Q: What surface of the target does the binder cover?

A: A largely helical face of a Streptococcus protein containing a TetR/AcrR family transcriptional regulator C-terminal domain. Hydrophobic side chains line it, with charged and polar ones around the rim. Every structure and every effect on binding here is computed, and none is measured.

Q: The target sequence is: MLFFSELNQIMKSHLSFYQIIAQKNAYAYLIKDFSRILEKGLGQHYLKNHSSFENRLKIRYMVNGIMGVYINWLARPENISENELIVILSEMLEHNLCILIDK

The starting design, a 90-residue minibinder, is: STEEMEEAIEEAVVRVARAVREEVAEREEEEGIDEDDDAEAYLRIILEVVEEQRAETSRDDEPAQPLFEFLIELVRLILRFLSNNSLILN

Predicted structure:
């Protein structure tokens, strides 16, 4: 909840600009680089003594899936409000992290 | 006009990416930092480079100014998250 709420506040300051970036394939490598950094950071913090191939794959799935949903929403909102998206993404993140932490 | 904005954004993206790569290479040589093994160190390098690039382009109507603001705020958010992530993101 808090992470996506803060991310959304950043995006709102220049929303039309970020929507242009989301629509451009040429900027996909920036998104990929940040996604990879987040995968590594989450792996270092949550998987310390339980870093397995399965758990690393779950983190990759979570990060890339959530980022993909958010970027696609920026490009084509489809009548979903920002608040609705924040709730959806936060629930997805919390659910996946709970699975990892419970192991 | 839209094409001009897109070109300015693309040029800014390339300029920032180049500056980050150069700074990372310098620090790896001088300090032995491995960006692949230390996400927080890499993020701090990005922050420093982007802040320098923004200061150098101090034009009021710079089309890429939102890109600099976005990158700065995004990196700061990720750093806070990684530094304070004792719990699930509540």
């Amino acid at each position: 909840m808090l992470f996506f709420s803060e991310l959304n506040q950043i995006m709102k300051s220049h929303l039309s600009f970020y929507q242009i970036i989301a629509q451009k394939n040429a900027y996909a490598y920036l998104i990929k680089d940040f996604s990879r950094i987040l995968e590594k950071g989450l792996g270092q913090h949550y998987l310390k003594n339980h870093s397995s191939f399965e758990n690393r794959l779950k983190i990759r799935y979570m990060v890339n899936g959530i980022m993909g949903v958010y970027i696609n929403w920026l490009a084509r909102p489809e009548n979903i409000s920002e608040n609705e998206l924040i709730v959806i993404l936060s629930e997805m993140l919390e659910h996946n992290l709970c699975i990892l932490i419970d192991k | 006009s839209t094409e001009e904005m897109e070109e300015a954004i693309e040029e800014a993206v390339v300029r920032v990416a180049r500056a980050v790569r150069e700074e990372v290479a310098e620090r790896e040589e001088e300090e032995g930092i491995d960006e692949d093994d230390d996400a927080e160190a890499y993020l701090r390098i990005i922050l420093e480079v982007v802040e320098e690039q923004r200061a150098e382009t101090s034009r009021d109507d710079e089309p890429a100014q939102p890109l600099f603001e976005f990158l700065i705020e995004l990196v700061r958010l990720i750093l806070r998250f990684l530094s304070n992530n004792s719990l699930i993101l509540n």

How do they meet?

A: The binder's third helix lies along target residues including Phe3, Ile10, Tyr18 and Phe34. Its second helix meets target Ile37 and Lys40, and its first reaches target Phe17 and Lys24. This design is the initial reference, and any variant predicted to improve on the reference replaces it.

Q: After mutating binder Pro63 to Trp, does the binder bind the target more or less avidly?

A: Apparently neither; predicted binding looks unchanged. This third-helix position only grazes target Phe17 with either side chain, so the big indole finds little to bury. New polar contacts from binder Glu35 and Asp36 bring no net benefit. Pro63 stays.

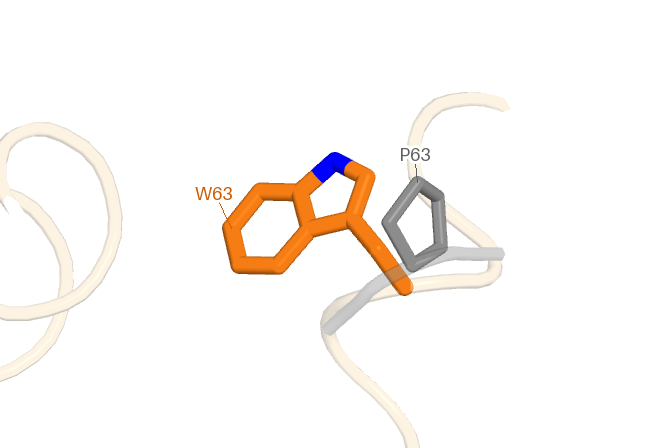
Pro63 to Trp, with the old side chain gray and the new one orange; target residues, blue in these close-ups, are too distant to appear here. Only one of the repeated predictions is pictured each time, with dashes for its possible hydrogen bonds; the text follows the consensus of the predictions, so the two can differ.

Q: True or false: the Tyr42 to Glu variant binds less tightly than the reference does.

A: False; it is predicted to bind more tightly. Tyr42, in the second helix, packs against target Ile37. Glutamate keeps that contact and adds salt bridges to target Arg36 and Lys40, while binder Asp36 gives up its bridge to Lys40. A negative charge seems well suited to this positive patch. The reference now carries Glu42.

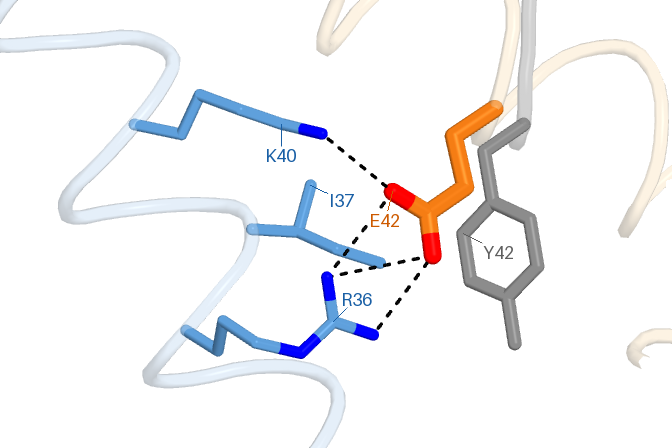
Tyr42 to Glu, with target Arg36, Ile37 and Lys40.

Q: Would the Glu42 to Ala variant bind weaker than the reference, or stronger?

A: Weaker, the prediction suggests. Alanine cannot form the salt bridges and hardly reaches target Ile37. Binder Asp36 pairs with target Lys40 again, but evidently cannot compensate, and binder Ile78 and Phe81 lose some packing. Glu42 stays.

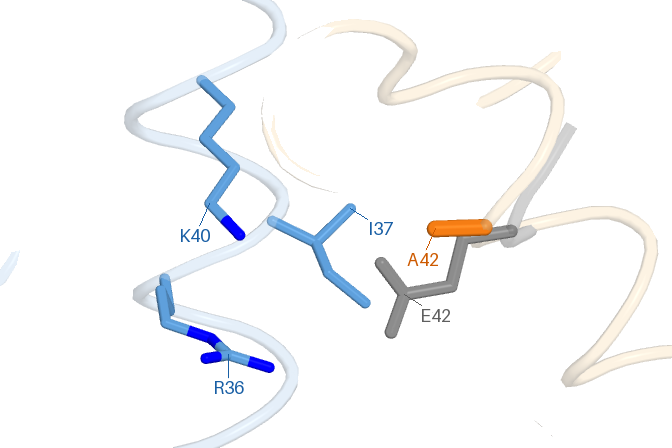
Glu42 to Ala, beside target Arg36, Ile37 and Lys40.

Q: Any binding penalty from Asp38 to Pro?

A: Yes, a large predicted penalty. Asp38, in the loop before the second helix, only brushes target Lys40 and Gln44. With proline, the binder cannot be placed on the target with confidence, so there are no reliable new contacts to read. Proline restricts the backbone and lacks an amide hydrogen, which may disrupt this loop.

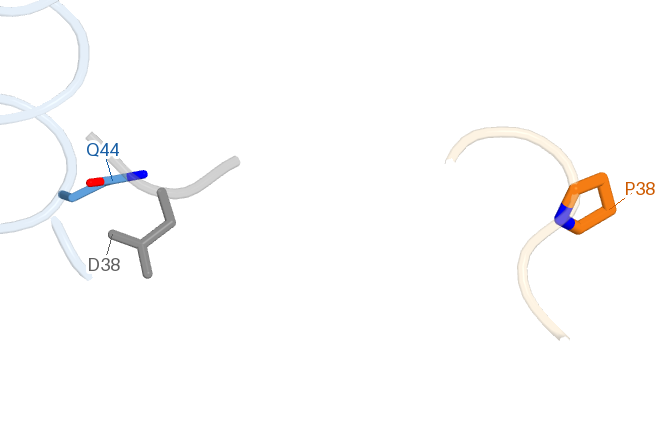
Asp38 to Pro, with the variant laid onto the earlier design's pose near target Gln44.

Q: Does Asp38 to Ala make this binder stickier to the target?

A: No, it is modelled as about equally sticky. Alanine skims target Lys40 and Gln44 as aspartate does, and a backbone hydrogen bond to Gln44 shifts from binder Asp37 to Glu35. The carboxylate looks dispensable, which suggests that proline's trouble lies in the backbone. The reference keeps Asp38.

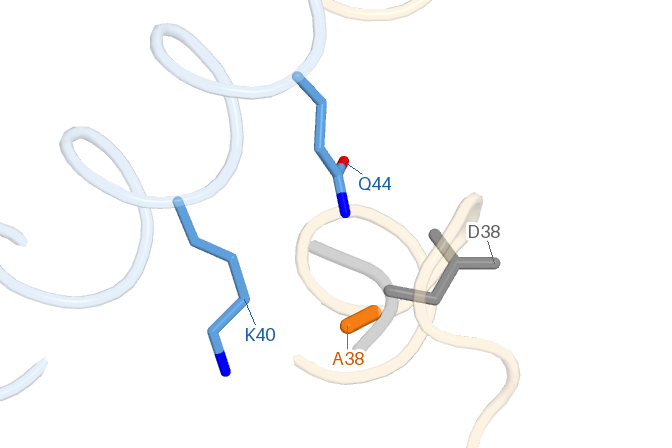
Asp38 to Ala, with target Lys40 and Gln44.

Q: After Ala39 to Gly, is binding more or less avid?

A: Less avid, by the prediction. Ala39, at the start of the second helix, packs against target Lys40 and makes a backbone hydrogen bond to target Gln44. Glycine keeps the bond but loses the packing, and other contacts rearrange. Both the missing methyl group and glycine's poor helix propensity could contribute. Ala39 stays.

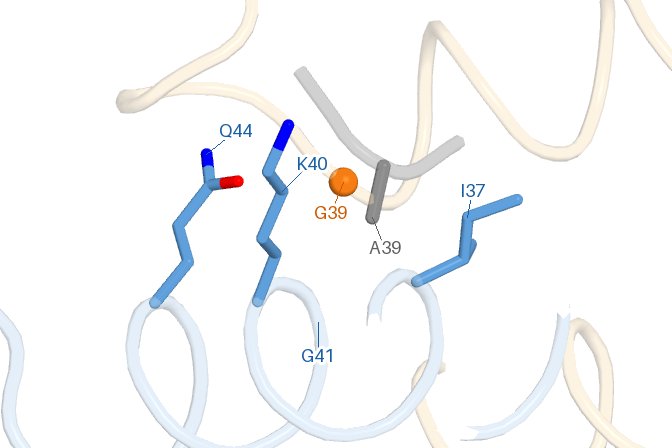
Ala39 to Gly, near target Ile37, Lys40, Gly41 and Gln44.

Q: True or false: the Phe81 to Ser variant binds less tightly than the reference.

A: False; predicted binding is roughly equal. Phe81, late in the third helix, nestles among target Phe3, Leu38, Leu42 and Leu93, whereas serine only grazes Phe3. Binder Ala17 gains packing against target Leu30, but the contacts do not explain why losing the ring costs so little. Phe81 is retained.

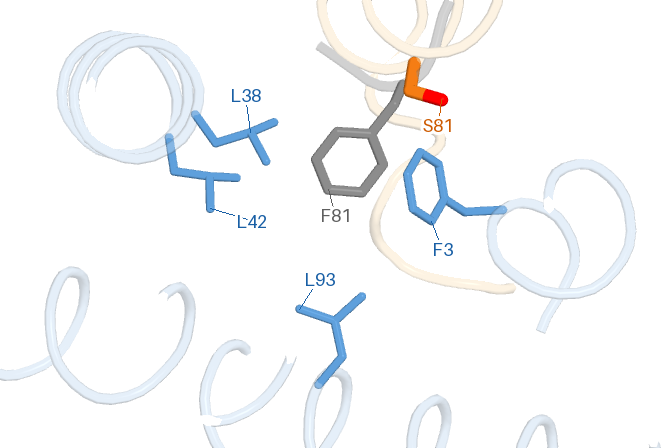
Phe81 to Ser, among target Phe3, Leu38, Leu42 and Leu93.

Q: Would the Leu82 to Glu variant bind weaker or stronger?

A: Weaker is the prediction. Both side chains lie against target Gly41 from the end of the third helix, but glutamate gains no salt bridge, and binder Phe81 loses touch with target Leu42. An unpaired charge probably sits poorly on this nonpolar surface. Leu82 stays.

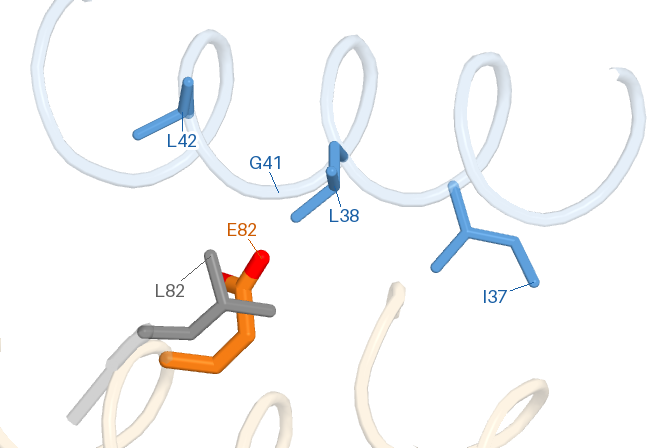
Leu82 to Glu, with target Ile37, Leu38, Gly41 and Leu42.

Q: Any binding penalty from Leu87 to Ser?

A: None; it is a predicted bonus. Leu87, in the binder's tail, packs against target Leu2, while serine makes no lasting contact. The distant first helix also resettles: binder Val13 trades target Tyr29 and Leu30 for Phe17 and Ile21, and binder Glu10 replaces Glu6 in packing against target Lys24. The benefit may be indirect, since the local contacts do not account for it. Ser87 joins the reference.

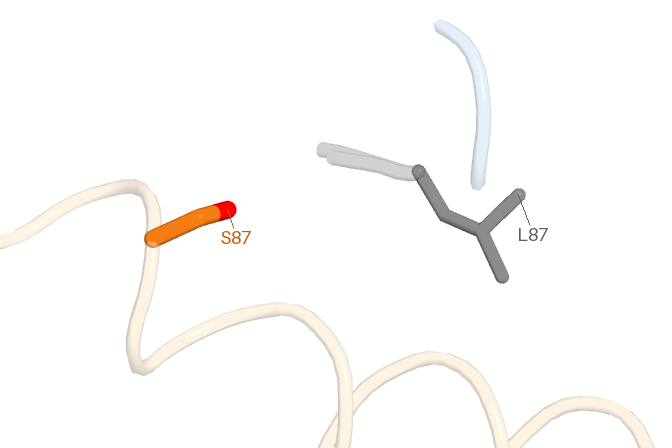
Leu87 to Ser, with the old binder laid onto the new pose and no target residue near enough to draw.

Q: Does Phe70 to Trp make the binder stickier?

A: No, it is computed to be less sticky. Phe70, in the third helix, packs against target Met11 and Tyr18. Tryptophan keeps both, reaches target Leu30 and hydrogen-bonds to Tyr18, yet binder Val13 loses target Phe17 and Ile21 as the first helix's contacts shift. The larger ring may crowd the site despite its extra contacts. Phe70 stays.

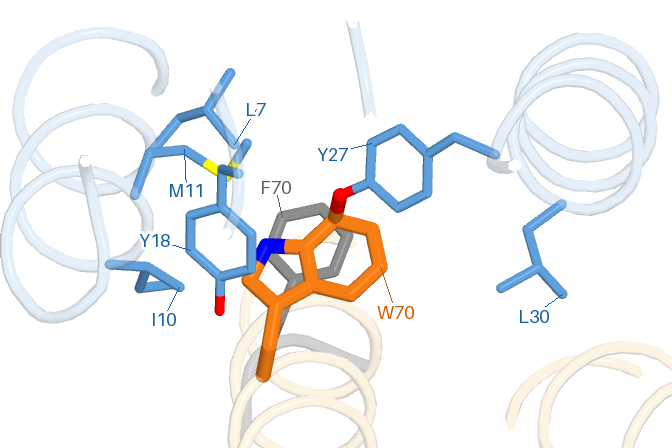
Phe70 to Trp, surrounded by target Leu7, Ile10, Met11, Tyr18, Tyr27 and Leu30.

Q: After Asp37 to Ser, does the binder bind more or less avidly?

A: More avidly, the prediction indicates. Either residue at this loop position hydrogen-bonds through the backbone to target Lys40 and Gln44. The contact gained is elsewhere, between binder Leu67 and target Leu30. Removing a charge from a very acidic loop may help it settle, though the contacts cannot confirm that. Ser37 is carried forward.

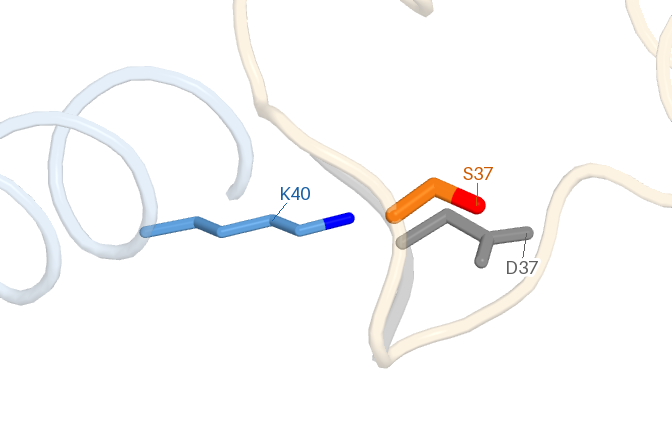
Asp37 to Ser, next to target Lys40.

Q: True or false: the Glu42 to Leu variant binds less tightly than the reference.

A: True, it is predicted to bind less tightly. Leucine preserves the packing against target Ile37 but forfeits the salt bridges to target Arg36 and Lys40, with no other contact changing. Since tyrosine and alanine also trail glutamate, charge is probably what matters here. Glu42 stays.

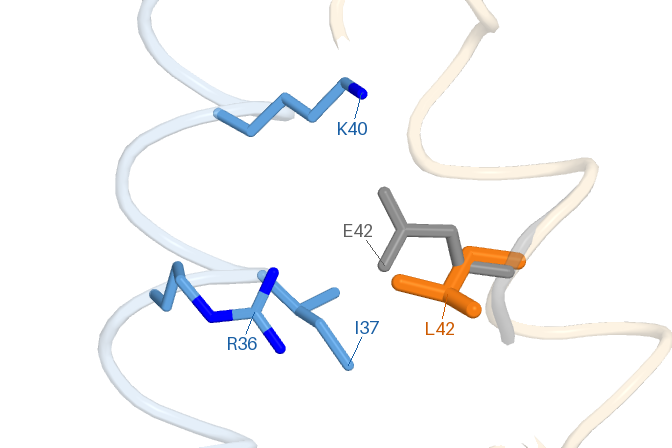
Glu42 to Leu, facing target Arg36, Ile37 and Lys40.

Q: Would the Leu43 to Ile variant bind weaker or stronger?

A: Much weaker, according to the prediction. Both residues pack against target Ile37 from the second helix. Binder Glu42 gains packing on target Lys40 and binder Leu67 loses target Leu30, which hardly explains so large a drop. Isoleucine branches right beside the backbone and may fit this helix or its neighbours badly. Leu43 stays.

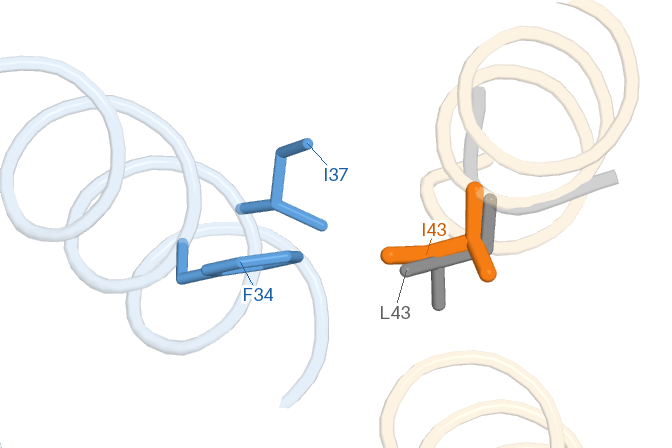
Leu43 to Ile, with target Phe34 and Ile37.

Q: Any binding penalty from Phe70 to Lys?

A: Yes, and it is predicted to be large. In the current reference, Phe70 contacts target Ile10, Met11 and Tyr18. Lysine keeps Tyr18 but abandons the other two, instead touching target His14 and hydrogen-bonding to target Ser13. Binder Leu67 also loses target Leu30. The charged side chain apparently seeks polar partners and leaves the hydrophobic site poorly filled. The mutation is dropped.

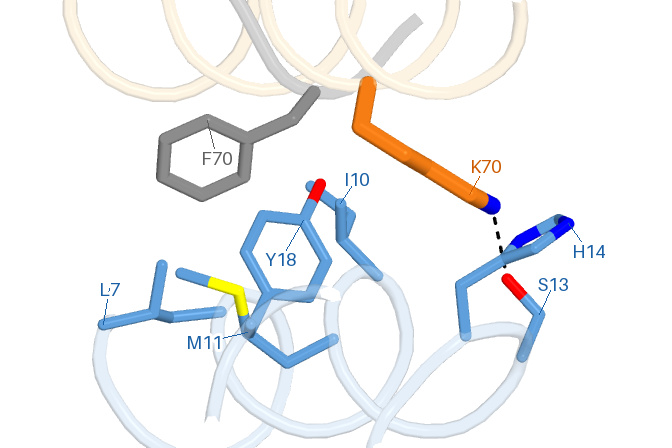
Phe70 to Lys, with target Leu7, Ile10, Met11, Ser13, His14 and Tyr18.

Q: Does Glu73 to Leu make the binder stickier?

A: No, less sticky in the prediction. Either side chain packs against target Ile10 from the third helix, so the added hydrophobicity buys no new partner, and binder Glu42 loses its packing on target Ile37. The position may be exposed enough to prefer a polar residue, but the cause is unclear. Glu73 stays.

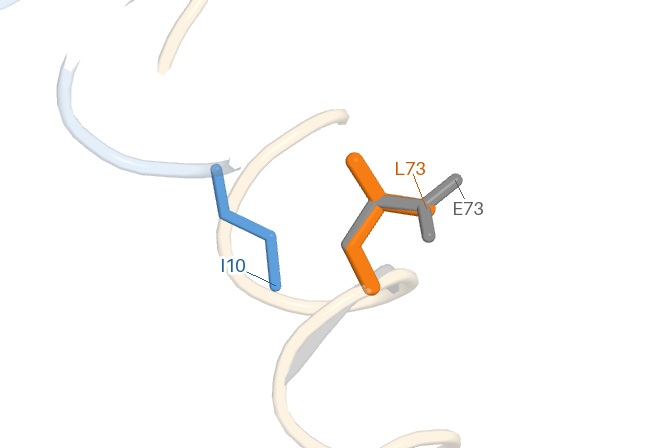
Glu73 to Leu, beside target Ile10.

Q: After Phe70 to Leu, is binding more or less avid?

A: More avid, as modelled. Leucine keeps target Met11 and Tyr18 and lets go of target Ile10. Elsewhere, binder Ile9 gains packing against target Ile21, and binder Ile46 against target Phe34. Given the tryptophan and lysine results, the site seems to suit a compact nonpolar side chain that lets the helices settle closer. Leu70 enters the reference.

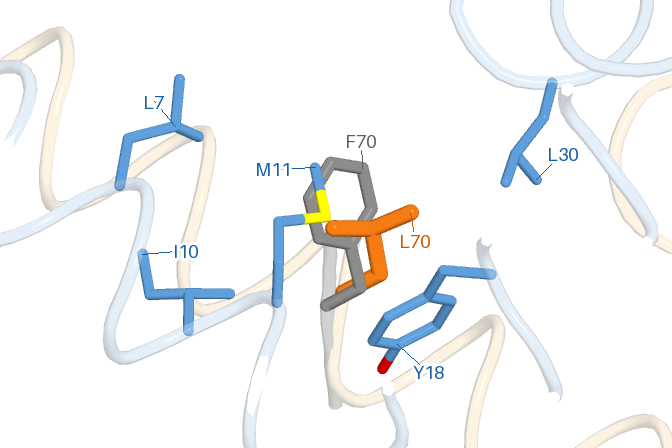
Phe70 to Leu, among target Leu7, Ile10, Met11, Tyr18 and Leu30.

Q: Which design is best overall?

A: The one combining Asp37 to Ser, Tyr42 to Glu, Phe70 to Leu and Leu87 to Ser. It is predicted to bind far better than the start, with a confidently modelled interface.

Its sequence is: STEEMEEAIEEAVVRVARAVREEVAEREEEEGIDEDSDAEAELRIILEVVEEQRAETSRDDEPAQPLFELLIELVRLILRFLSNNSSILN

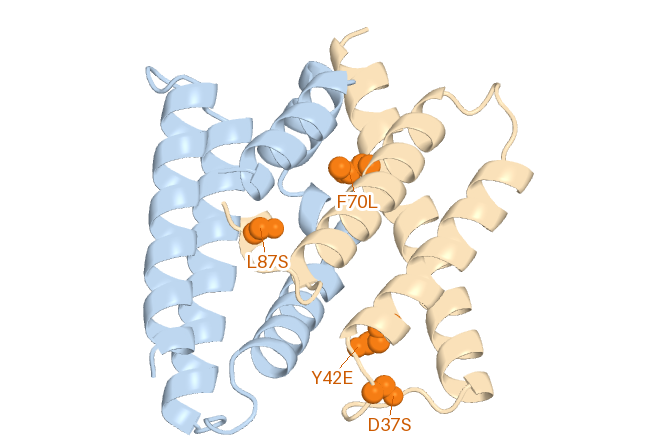
The whole final complex, with the target pale blue, the binder pale orange and the side chains that differ from the start as orange spheres.

Q: What does this target want from a binder?

A: The predictions favor a nonpolar third helix face with polar partners at the rim. Binder Leu70 fits against target Met11 and Tyr18, while binder Leu71, Leu74, Val75 and Ile78 surround target Phe34, though those four are untested. In the second helix, the predictions favor a small Ala39, an acidic Glu42 for target Arg36 and Lys40, and leucine specifically at 43. They also prefer serine at binder positions 37 and 87, glutamate at 73 and leucine at 82.

They disfavor proline at binder position 38, glycine at 39, losing the charge at 42, isoleucine at 43, a bulkier or positively charged residue at 70, leucine at 73 and glutamate at 82. More contacts do not guarantee better predicted binding; matching each site's charge and shape appears to count for more.